# Fitting a nanobody to a protein-tyrosine-phosphatase

This site poses a problem of mixed chemistry. Its helices and strands present aromatic and aliphatic side chains among amides and charges, so a binder must cover greasy surface without leaving polar groups buried and unpaired.

The target is a protein-tyrosine-phosphatase from Actinomycetes, possibly a single domain of it: MNTLGEADPGTTPFRVCFVCAGNICRSPMAESVFTDLVAAAGLERVVEVSSAGTGDWHVGEHADHRTVTALRAHGHDATAHRAKQFDPDRFDSYDLVVALDRSHERILRAWAGNDADRSKVHLLLSFDSTSGTRDVPDPYYSDAQMFETVLGMIDHACRSLFHQLEPALTQGATP

The starting binder is a nanobody: EVQLVESGGGVVQPGGSLRLSCVASRITSRLYYMAWYRQTPGNQRDWLATIFGDDIINYADSVKGRFTVSRDNAKNTVYLQMNSLRPEDTALYYCRDQIRGYWGQGTLVTVSS

Predicted complex (target, then binder):
């Protein structure tokens, strides 16, 4: 424990939470993709990945079967996912809170109880310099092609975010 | 291991200025996600500012307009320029690596007439 009563450096993972509305379509995709990027780099011990929704109407449910199908087709497994609501009183559980669209961003920023917590909130597509849009569309009322399109957008942005974070995540991991 | 060392603290009169430095040792990559905090005895650390990525900088309302964060990646250093200092800015000032959770040991700023 350091002089400020916090855990020693290197024992606390970097904690990322992806947030959409229901936590059954878009944010489970982001969680699954980012988790697998972390795993492929050997960084499971230094990064903790989660997802949540701004709403509570799907809490406890599996990810949407179309999300699971799209992810599986691209080598990811979200079958263990259970939807949960983002807890505004637990912003201190995260270092980075990534909103899938501007409506999620606005809600999260309004929920943040202080400037420090508000500063953690970012748009997913803001990490993708090639994106022509700021919002990941909600595929819920659409077809399988939209789920594939949304997954592609999420994958590209998650890879960009991961590559931007990776040099700092690997610093000091060498023996 | 990463070590963060703050410096530049001291005693200054109200209305004065100080520049704090946070030098990171043993970092071979840029300082991607760094923050400044301060602490008074018996209180929790107060977040002051964050620098994220290339140019995303956020400030606490209490210091916005008076404090400026900057970064010199060639020197592995983050700065906190503090202007228009007030007695309530008296505190121990810390930098933090937000990705790895490392804290510096702090540098004391005292604002008094």
């Amino acid at each position: 424990m350091n002089t400020l009563g916090e855990a020693d450096p290197g024992t606390t993972p970097f904690r990322v939470c992806f947030v959409c509305a229901g936590n059954i379509c878009r944010s489970p995709m982001a969680e699954s993709v980012f988790t697998d990027l972390v795993a492929a780099a050997g960084l499971e011990r230094v990064v903790e990945v989660s997802s949540a929704g701004t709403g509570d109407w799907h809490v406890g449910e599996h990810a949407d079967h179309r999300t699971v199908t799209a992810l599986r087709a691209h080598g990811h497994d979200a079958t263990a996912h259970r939807a949960k609501q983002f807890d505004p009183d637990r912003f201190d559980s995260y270092d980075l809170v990534v909103a899938l669209d501007r409506s999620h961003e606005r809600i999260l920023r309004a929920w943040a109880g202080n400037d420090a917590d508000r500063s953690k909130v970012h748009l997913l597509l803001s990490f993708d310099s090639t994106s022509g849009t700021r919002d990941v569309p909600d595929p819920y009322y659409s077809d399988a092609q939209m789920f594939e399109t949304v997954l592609g957008m999420i994958d590209h942005a998650c890879r960009s975010l991961f590559h931007q974070l990776e040099p700092a995540l690997t610093q000091g991991a060498t023996p | 291991e990463v070590q963060l060392v703050e410096s530049g603290g001291g005693v200054v009169q109200p209305g004065g200025s100080l520049r704090l430095s946070c030098v990171a040792s043993r970092i071979t990559s840029r300082l991607y996600y760094m923050a400044w905090y301060r602490q008074t005895p018996g209180n929790q650390r107060d977040w002051l500012a964050t620098i994220f990525g290339d140019d995303i900088i956020n400030y606490a309302d209490s210091v916005k307009g008076r404090f400026t964060v900057s970064r010199d990646n060639a020197k592995n250093t983050v700065y906190l320029q503090m202007n228009s200092l007030r007695p309530e800015d008296t505190a121990l000032y810390y930098c933090r690596d937000q990705i790895r959770g490392y804290w510096g040991q702090g540098t004391l700023v005292t604002v008094s007439s």

Numbering runs sequentially along each chain, with no antibody scheme applied. All structures and binding effects here are computed, not measured. Each candidate is built on the template, meaning the best design so far, and compared with it. Edits always refer to the binder, whose three variable loops are CDR1, CDR2 and CDR3.

## 1. I99Y

In CDR3, I99 rests against the target's F14, L165, A168 and L169. The likely effect of I99Y is that binding gets much weaker. The model finds no reliable placement for the binder. A long ring tipped with a hydroxyl probably fits this hydrophobic patch poorly, and the starting design remains the template.

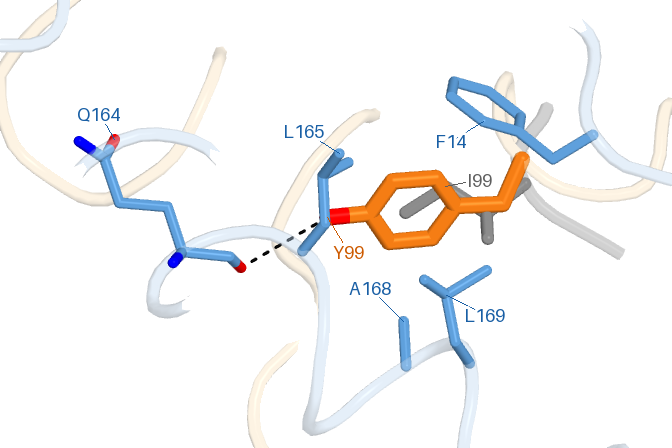
I99Y beside target F14, L165, A168 and L169, with the old side chain gray, the new one orange and target residues blue. Dashes in these pictures mark polar contacts in a single prediction; some don't hold up in repeat predictions, and the text doesn't count them.

## 2. Y32L + F52E + I99L

Y32 in CDR1 hydrogen-bonds to target Q164 and lies against it and L165. F52 in CDR2 covers target L96, H122 and F127, and I99 occupies its patch.

With these edits in place, predicted binding is far weaker than for the template, and no dependable pose emerges. A carboxylate on a greasy surface is a plausible cause, but the edits cannot be separated.

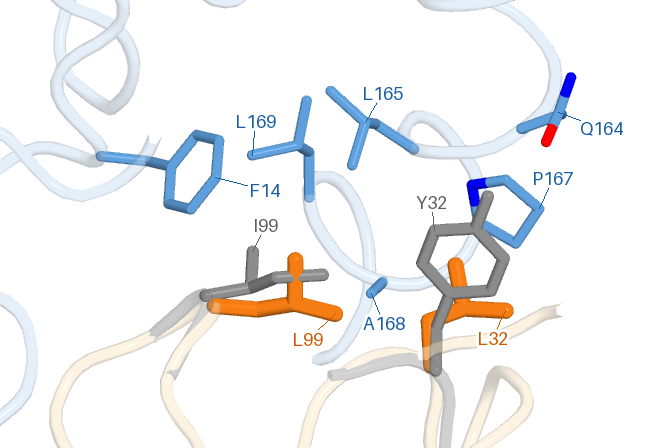
I99L and Y32L, laid onto the earlier design's pose, near target F14, Q164, L165 and L169.

## 3. Y33W + Q98K

Y33 in CDR1 contacts target F14 and hydrogen-bonds to the backbone of D95, while Q98 in CDR3 only grazes those residues. Against the target, this variant is predicted to perform worse than the template.

W33 touches target F14 and L96, K98 forms a salt bridge with target E6, and further contacts appear elsewhere. The tyrosine's hydrogen bond is gone, however, and may be worth more than these gains.

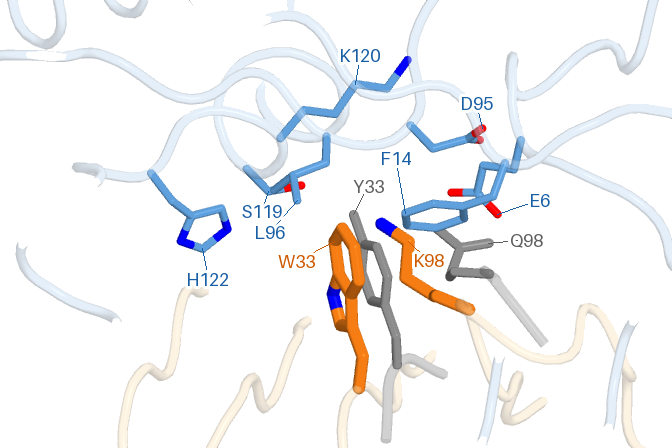
Y33W and Q98K with target E6, F14, D95 and L96.

## 4. T28G + I99V

T28 in CDR1 makes a backbone hydrogen bond to target Q171, and I99 sits on the patch around target F14. Modelling the pair suggests essentially unchanged binding, so the template stays.

G28 has no lasting contact. V99 keeps target F14, A168 and L169 but lets go of L165. Like isoleucine, valine is nonpolar and branches at its first side-chain carbon, which may explain why it is tolerated.

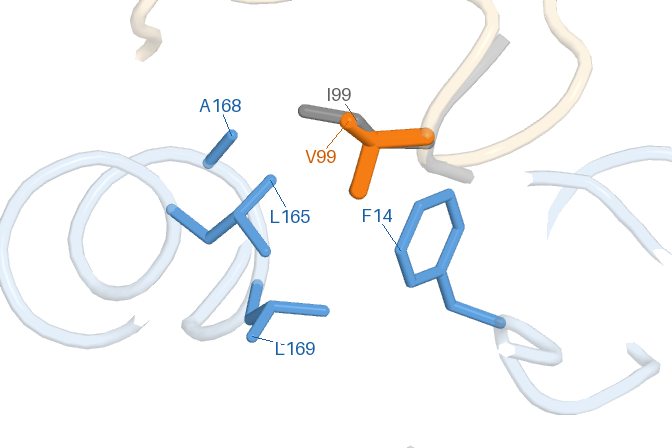
I99V with target F14, L165, A168 and L169.

## 5. I27F + Y33W + I99T

I27 in CDR1 brushes target Q171, Y33 bonds to the target's D95 backbone, and I99 covers the F14 patch. This variant's predicted affinity drops sharply, leaving no trustworthy pose. Threonine resembles valine in shape but brings a hydroxyl to a nonpolar surface. That could be costly, as could either accompanying edit.

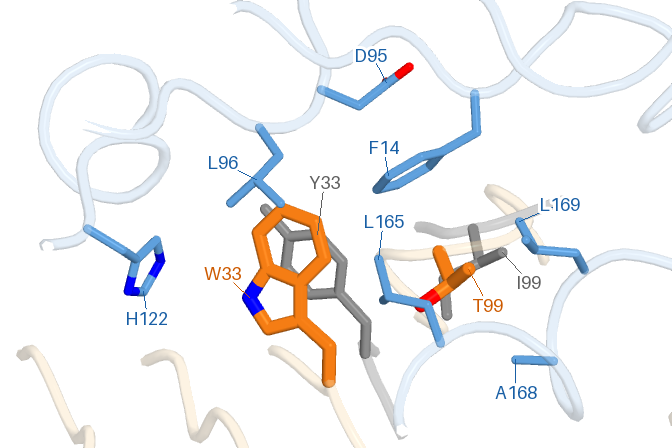
I99T and Y33W near target F14, D95, L96 and L169.

## 6. T28V

This edit alters only T28, whose backbone bonds to target Q171. The likely effect is that binding gets neither stronger nor weaker, and the template is retained.

V28 hardly reaches Q171, but the binder's R30 now makes a backbone hydrogen bond to it. The loop seems to have more than one way of holding this residue.

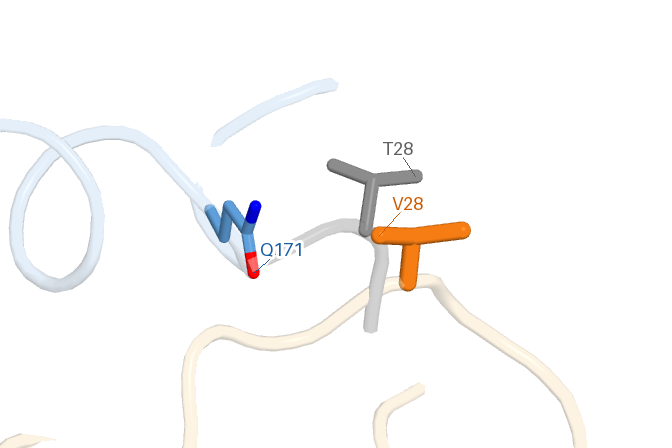
T28V beside target Q171.

## 7. F52Y + Q98I + R100W

F52 covers target L96, H122 and F127, and Q98 skims target F14 and D95. R100 in CDR3 lies against target A168 and Q171 and hydrogen-bonds to the A168 backbone.

With these edits in place, binding is expected to be far weaker than for the template. No convincing pose forms. Losing the arginine's hydrogen bond or burying a hydroxyl at position 52 might be responsible.

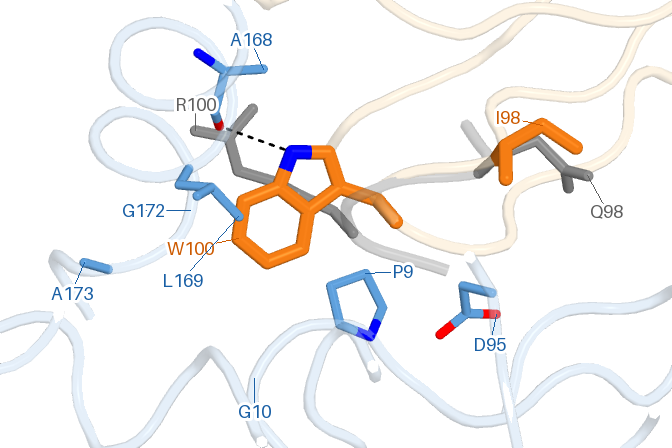
R100W and Q98I near target P9, G10, D95 and A168.

## 8. Y32R + I99L + G101P

Y32 engages target Q164 and L165, I99 sits on the F14 patch, and G101 in CDR3 lightly touches target P9. This variant is predicted to perform far worse than the template and has no settled pose.

Proline restricts the backbone, arginine adds charge, and leucine moves the branch point. I99L also appears in candidate 2, which makes it a suspect without isolating it.

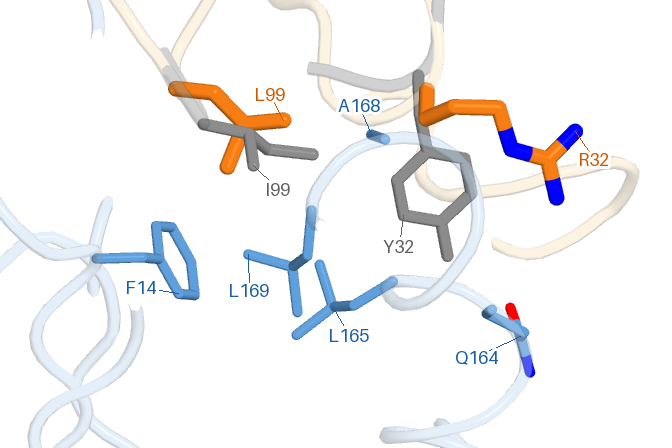
I99L and Y32R with target F14, Q164, L165 and A168.

## 9. S29Y + D54E

S29 in CDR1 touches target P167, whereas D54 in CDR2 has no persistent partner. Modelling the pair suggests better binding, and both edits enter the template.

Y29 spreads across target P167, A168 and Q171, and the binder's R100 gains a backbone-to-backbone hydrogen bond with target G10. E54 makes no lasting contact. The ring's broader coverage of the helix is the likelier explanation, though neither edit is tested alone.

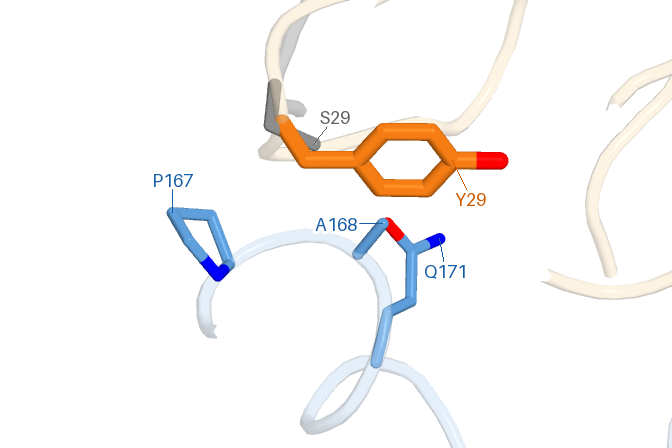
S29Y with target P167, A168 and Q171.

## 10. F52S

The F52 ring lies over target L96, H122 and F127. With serine there, computed affinity falls steeply and the binder has no reliable placement. This lone edit suggests that a small polar side chain cannot replace the hydrophobic cover.

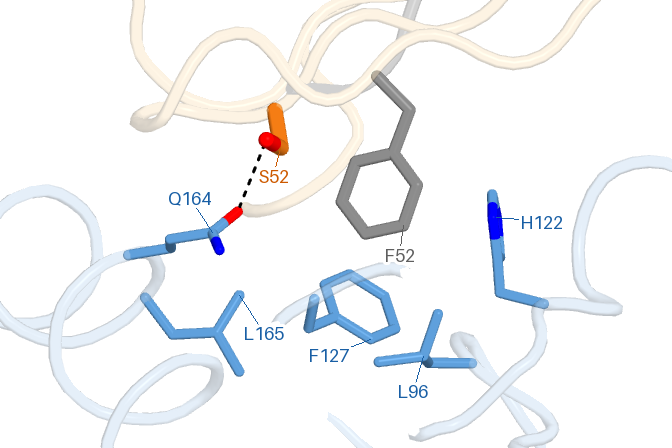
F52S near target L96, H122 and F127.

## 11. Y29V + I99T

Y29 spans target P167, A168 and Q171, while I99 covers the F14 patch. The likely effect of the pair is that binding gets much weaker, and no credible pose emerges. The starting design manages with serine at position 29, so suspicion falls mainly on the polar T99, also present in candidate 5.

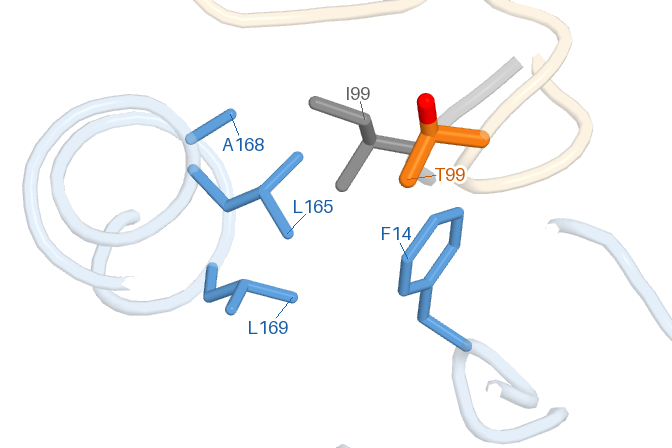
I99T, laid onto the earlier design's pose, with target F14, L165, A168 and L169.

## 12. F52I

This edit replaces the ring covering target L96, H122 and F127. With F52I in place, predicted binding is stronger than for the template, and the edit is carried forward.

I52 contacts target L96 and F127. CDR1 also rearranges: R30 settles against target P167 and A168 and takes over hydrogen bonding to Q171 from the binder's R26 and T28. Taken with F52S, this suggests that position 52 needs nonpolar bulk but not a ring.

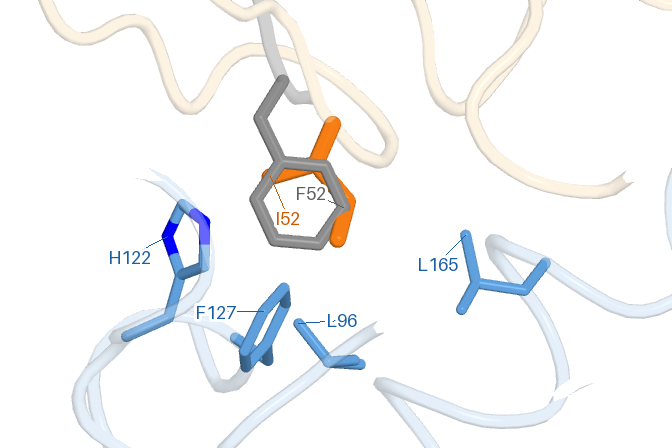
F52I with target L96, H122, F127 and L165.

## 13. Y32G + D55S + N58D

In the current template, Y32 rests on target P167. In CDR2, D55 has no steady partner and N58 just reaches target H122. This variant is predicted to perform better and becomes the template.

S55 lies against target F127 and hydrogen-bonds to Q164 through both backbone and side chain. G32 only skims target L165 and A168, as D58 does target R109 and H122. Removing the ring may let CDR2 approach Q164, where neutral serine may fit better than aspartate, but the credit belongs to the set.

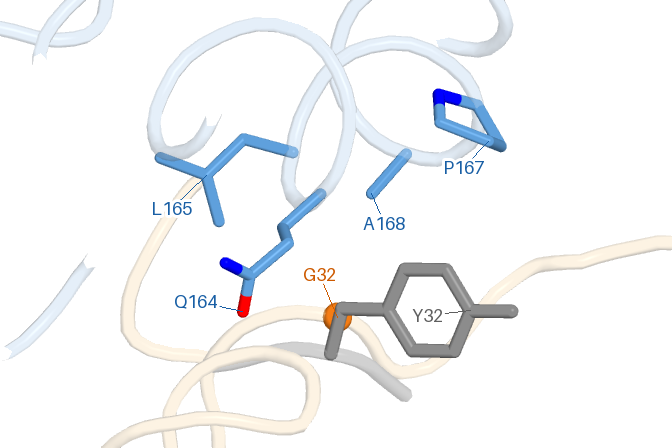
Y32G with target Q164, L165, P167 and A168.

## 14. G32F + Q98I

G32 makes only glancing contact with target L165 and A168, as Q98 does with target F14 and D95. Modelling these edits suggests far poorer binding.

F32 presses on target Q164 and L165, while I98 remains peripheral. The binder's E54 and S55 lose their backbone hydrogen bonds to Q164, and S55 leaves target F127. The ring may be crowding out CDR2.

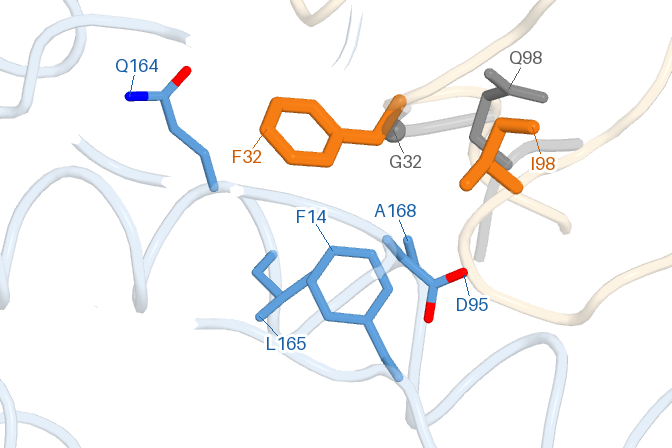
G32F and Q98I with target F14, D95, Q164 and L165.

## 15. G32D + G101A

These glycines barely meet the target, G32 at L165 and A168, and G101 at P9. The variant's predicted affinity decreases.

D32 touches target A168 and hydrogen-bonds to its backbone, while A101 grazes target A7 and P9. S55 again loses target F127 and its backbone bond to Q164, a loss the new contacts apparently cannot repay.

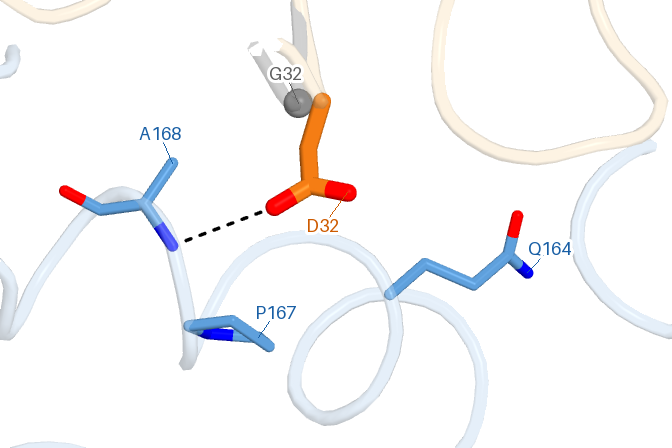
G32D near target Q164, P167 and A168.

## 16. G32K

Here only G32 changes, from its place at the edge of target L165 and A168. The likely effect is that binding gets weaker.

K32 lies along target L165, P167 and A168, but S55 loses its hold on target F127 and Q164. With phenylalanine, aspartate and lysine all accompanying losses at S55, the simplest inference is that this template benefits from glycine's small size or flexibility.

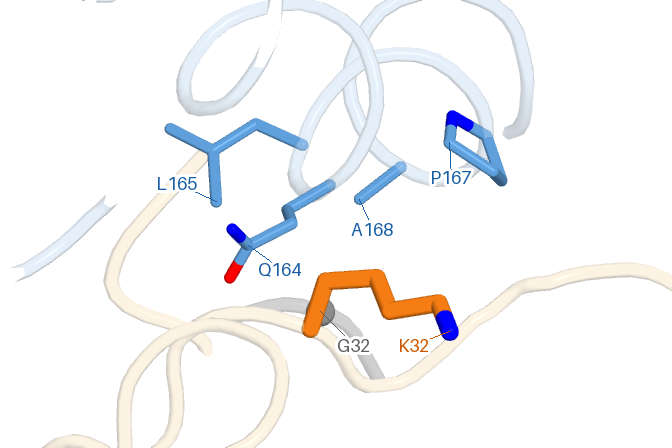
G32K with target Q164, L165, P167 and A168.

## 17. I52P + I56V

In this template, I52 and I56 of CDR2 both rest on target H122 and F127. With the pair of edits in place, predicted binding is far weaker.

Both new residues keep those partners, and V56 adds target S126, yet S55 detaches from target F127 and Q164. Proline may distort the loop, although the valine could also contribute.

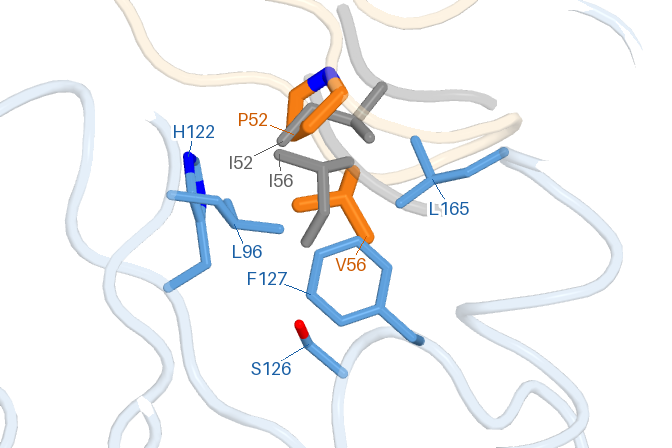
I52P and I56V with target H122, S126 and F127.

## 18. T50N + I99M

T50 in CDR2 lightly touches target S119 and H122, and I99 contacts target F14, A168 and L169. This variant is predicted to perform far worse than the template.

N50 hydrogen-bonds to the target's S119 backbone, M99 keeps the isoleucine's partners, and S55 loses target F127 and Q164. Contacts at the edited positions do not explain so large a decline.

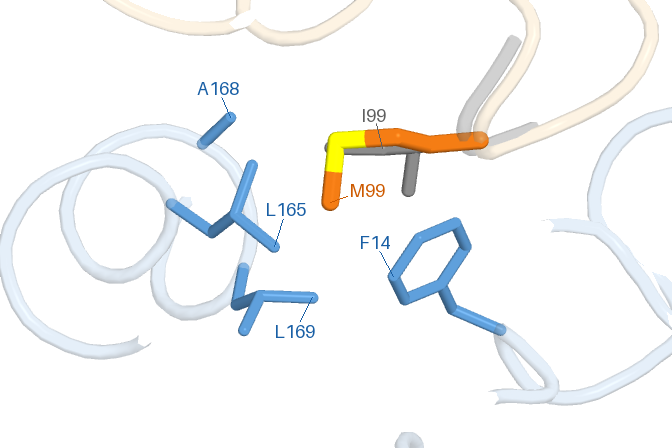
I99M with target F14, L165, A168 and L169.

## The final design

Candidate 13 is the best overall, carrying S29Y + Y32G + F52I + D54E + D55S + N58D. Its interface is modelled with confidence, and its predicted binding is far better than that of the starting design.

Its sequence is: EVQLVESGGGVVQPGGSLRLSCVASRITYRLGYMAWYRQTPGNQRDWLATIIGESIIDYADSVKGRFTVSRDNAKNTVYLQMNSLRPEDTALYYCRDQIRGYWGQGTLVTVSS

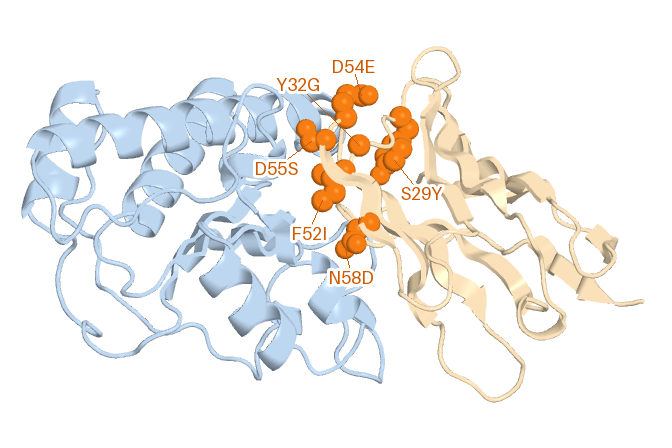
The whole final complex, with the target pale blue, the binder pale orange and side chains that differ from the start as orange spheres.

## What this target wants

The predictions favor compact, branched hydrocarbon side chains on two patches. Binder position 99 covers target F14, A168 and L169, with isoleucine preferred and valine apparently tolerated. Isoleucines at binder positions 52 and 56 cover target H122 and F127.

Around these patches, the favored design hydrogen-bonds to the target's backbone, using Y33 for D95 and R100 for G10 and A168. Binder Y29 and R30 hold the helix around target Q171, and framework W47 rests on target D115, A116 and S119. Glycine at position 32 is favored together with serine at 55, which bonds to target Q164. Binder position 28 appears permissive.

The clearest things to avoid are tyrosine at 99, serine at 52 and, once S55 is present, a side chain at 32. Combined edits also caution against threonine, leucine or methionine at 99, tryptophan at 33, and glutamate, tyrosine or proline at 52. Throughout, the predictions favor keeping the hydrophobic patches well fitted, and a new contact can cost more elsewhere than it gains.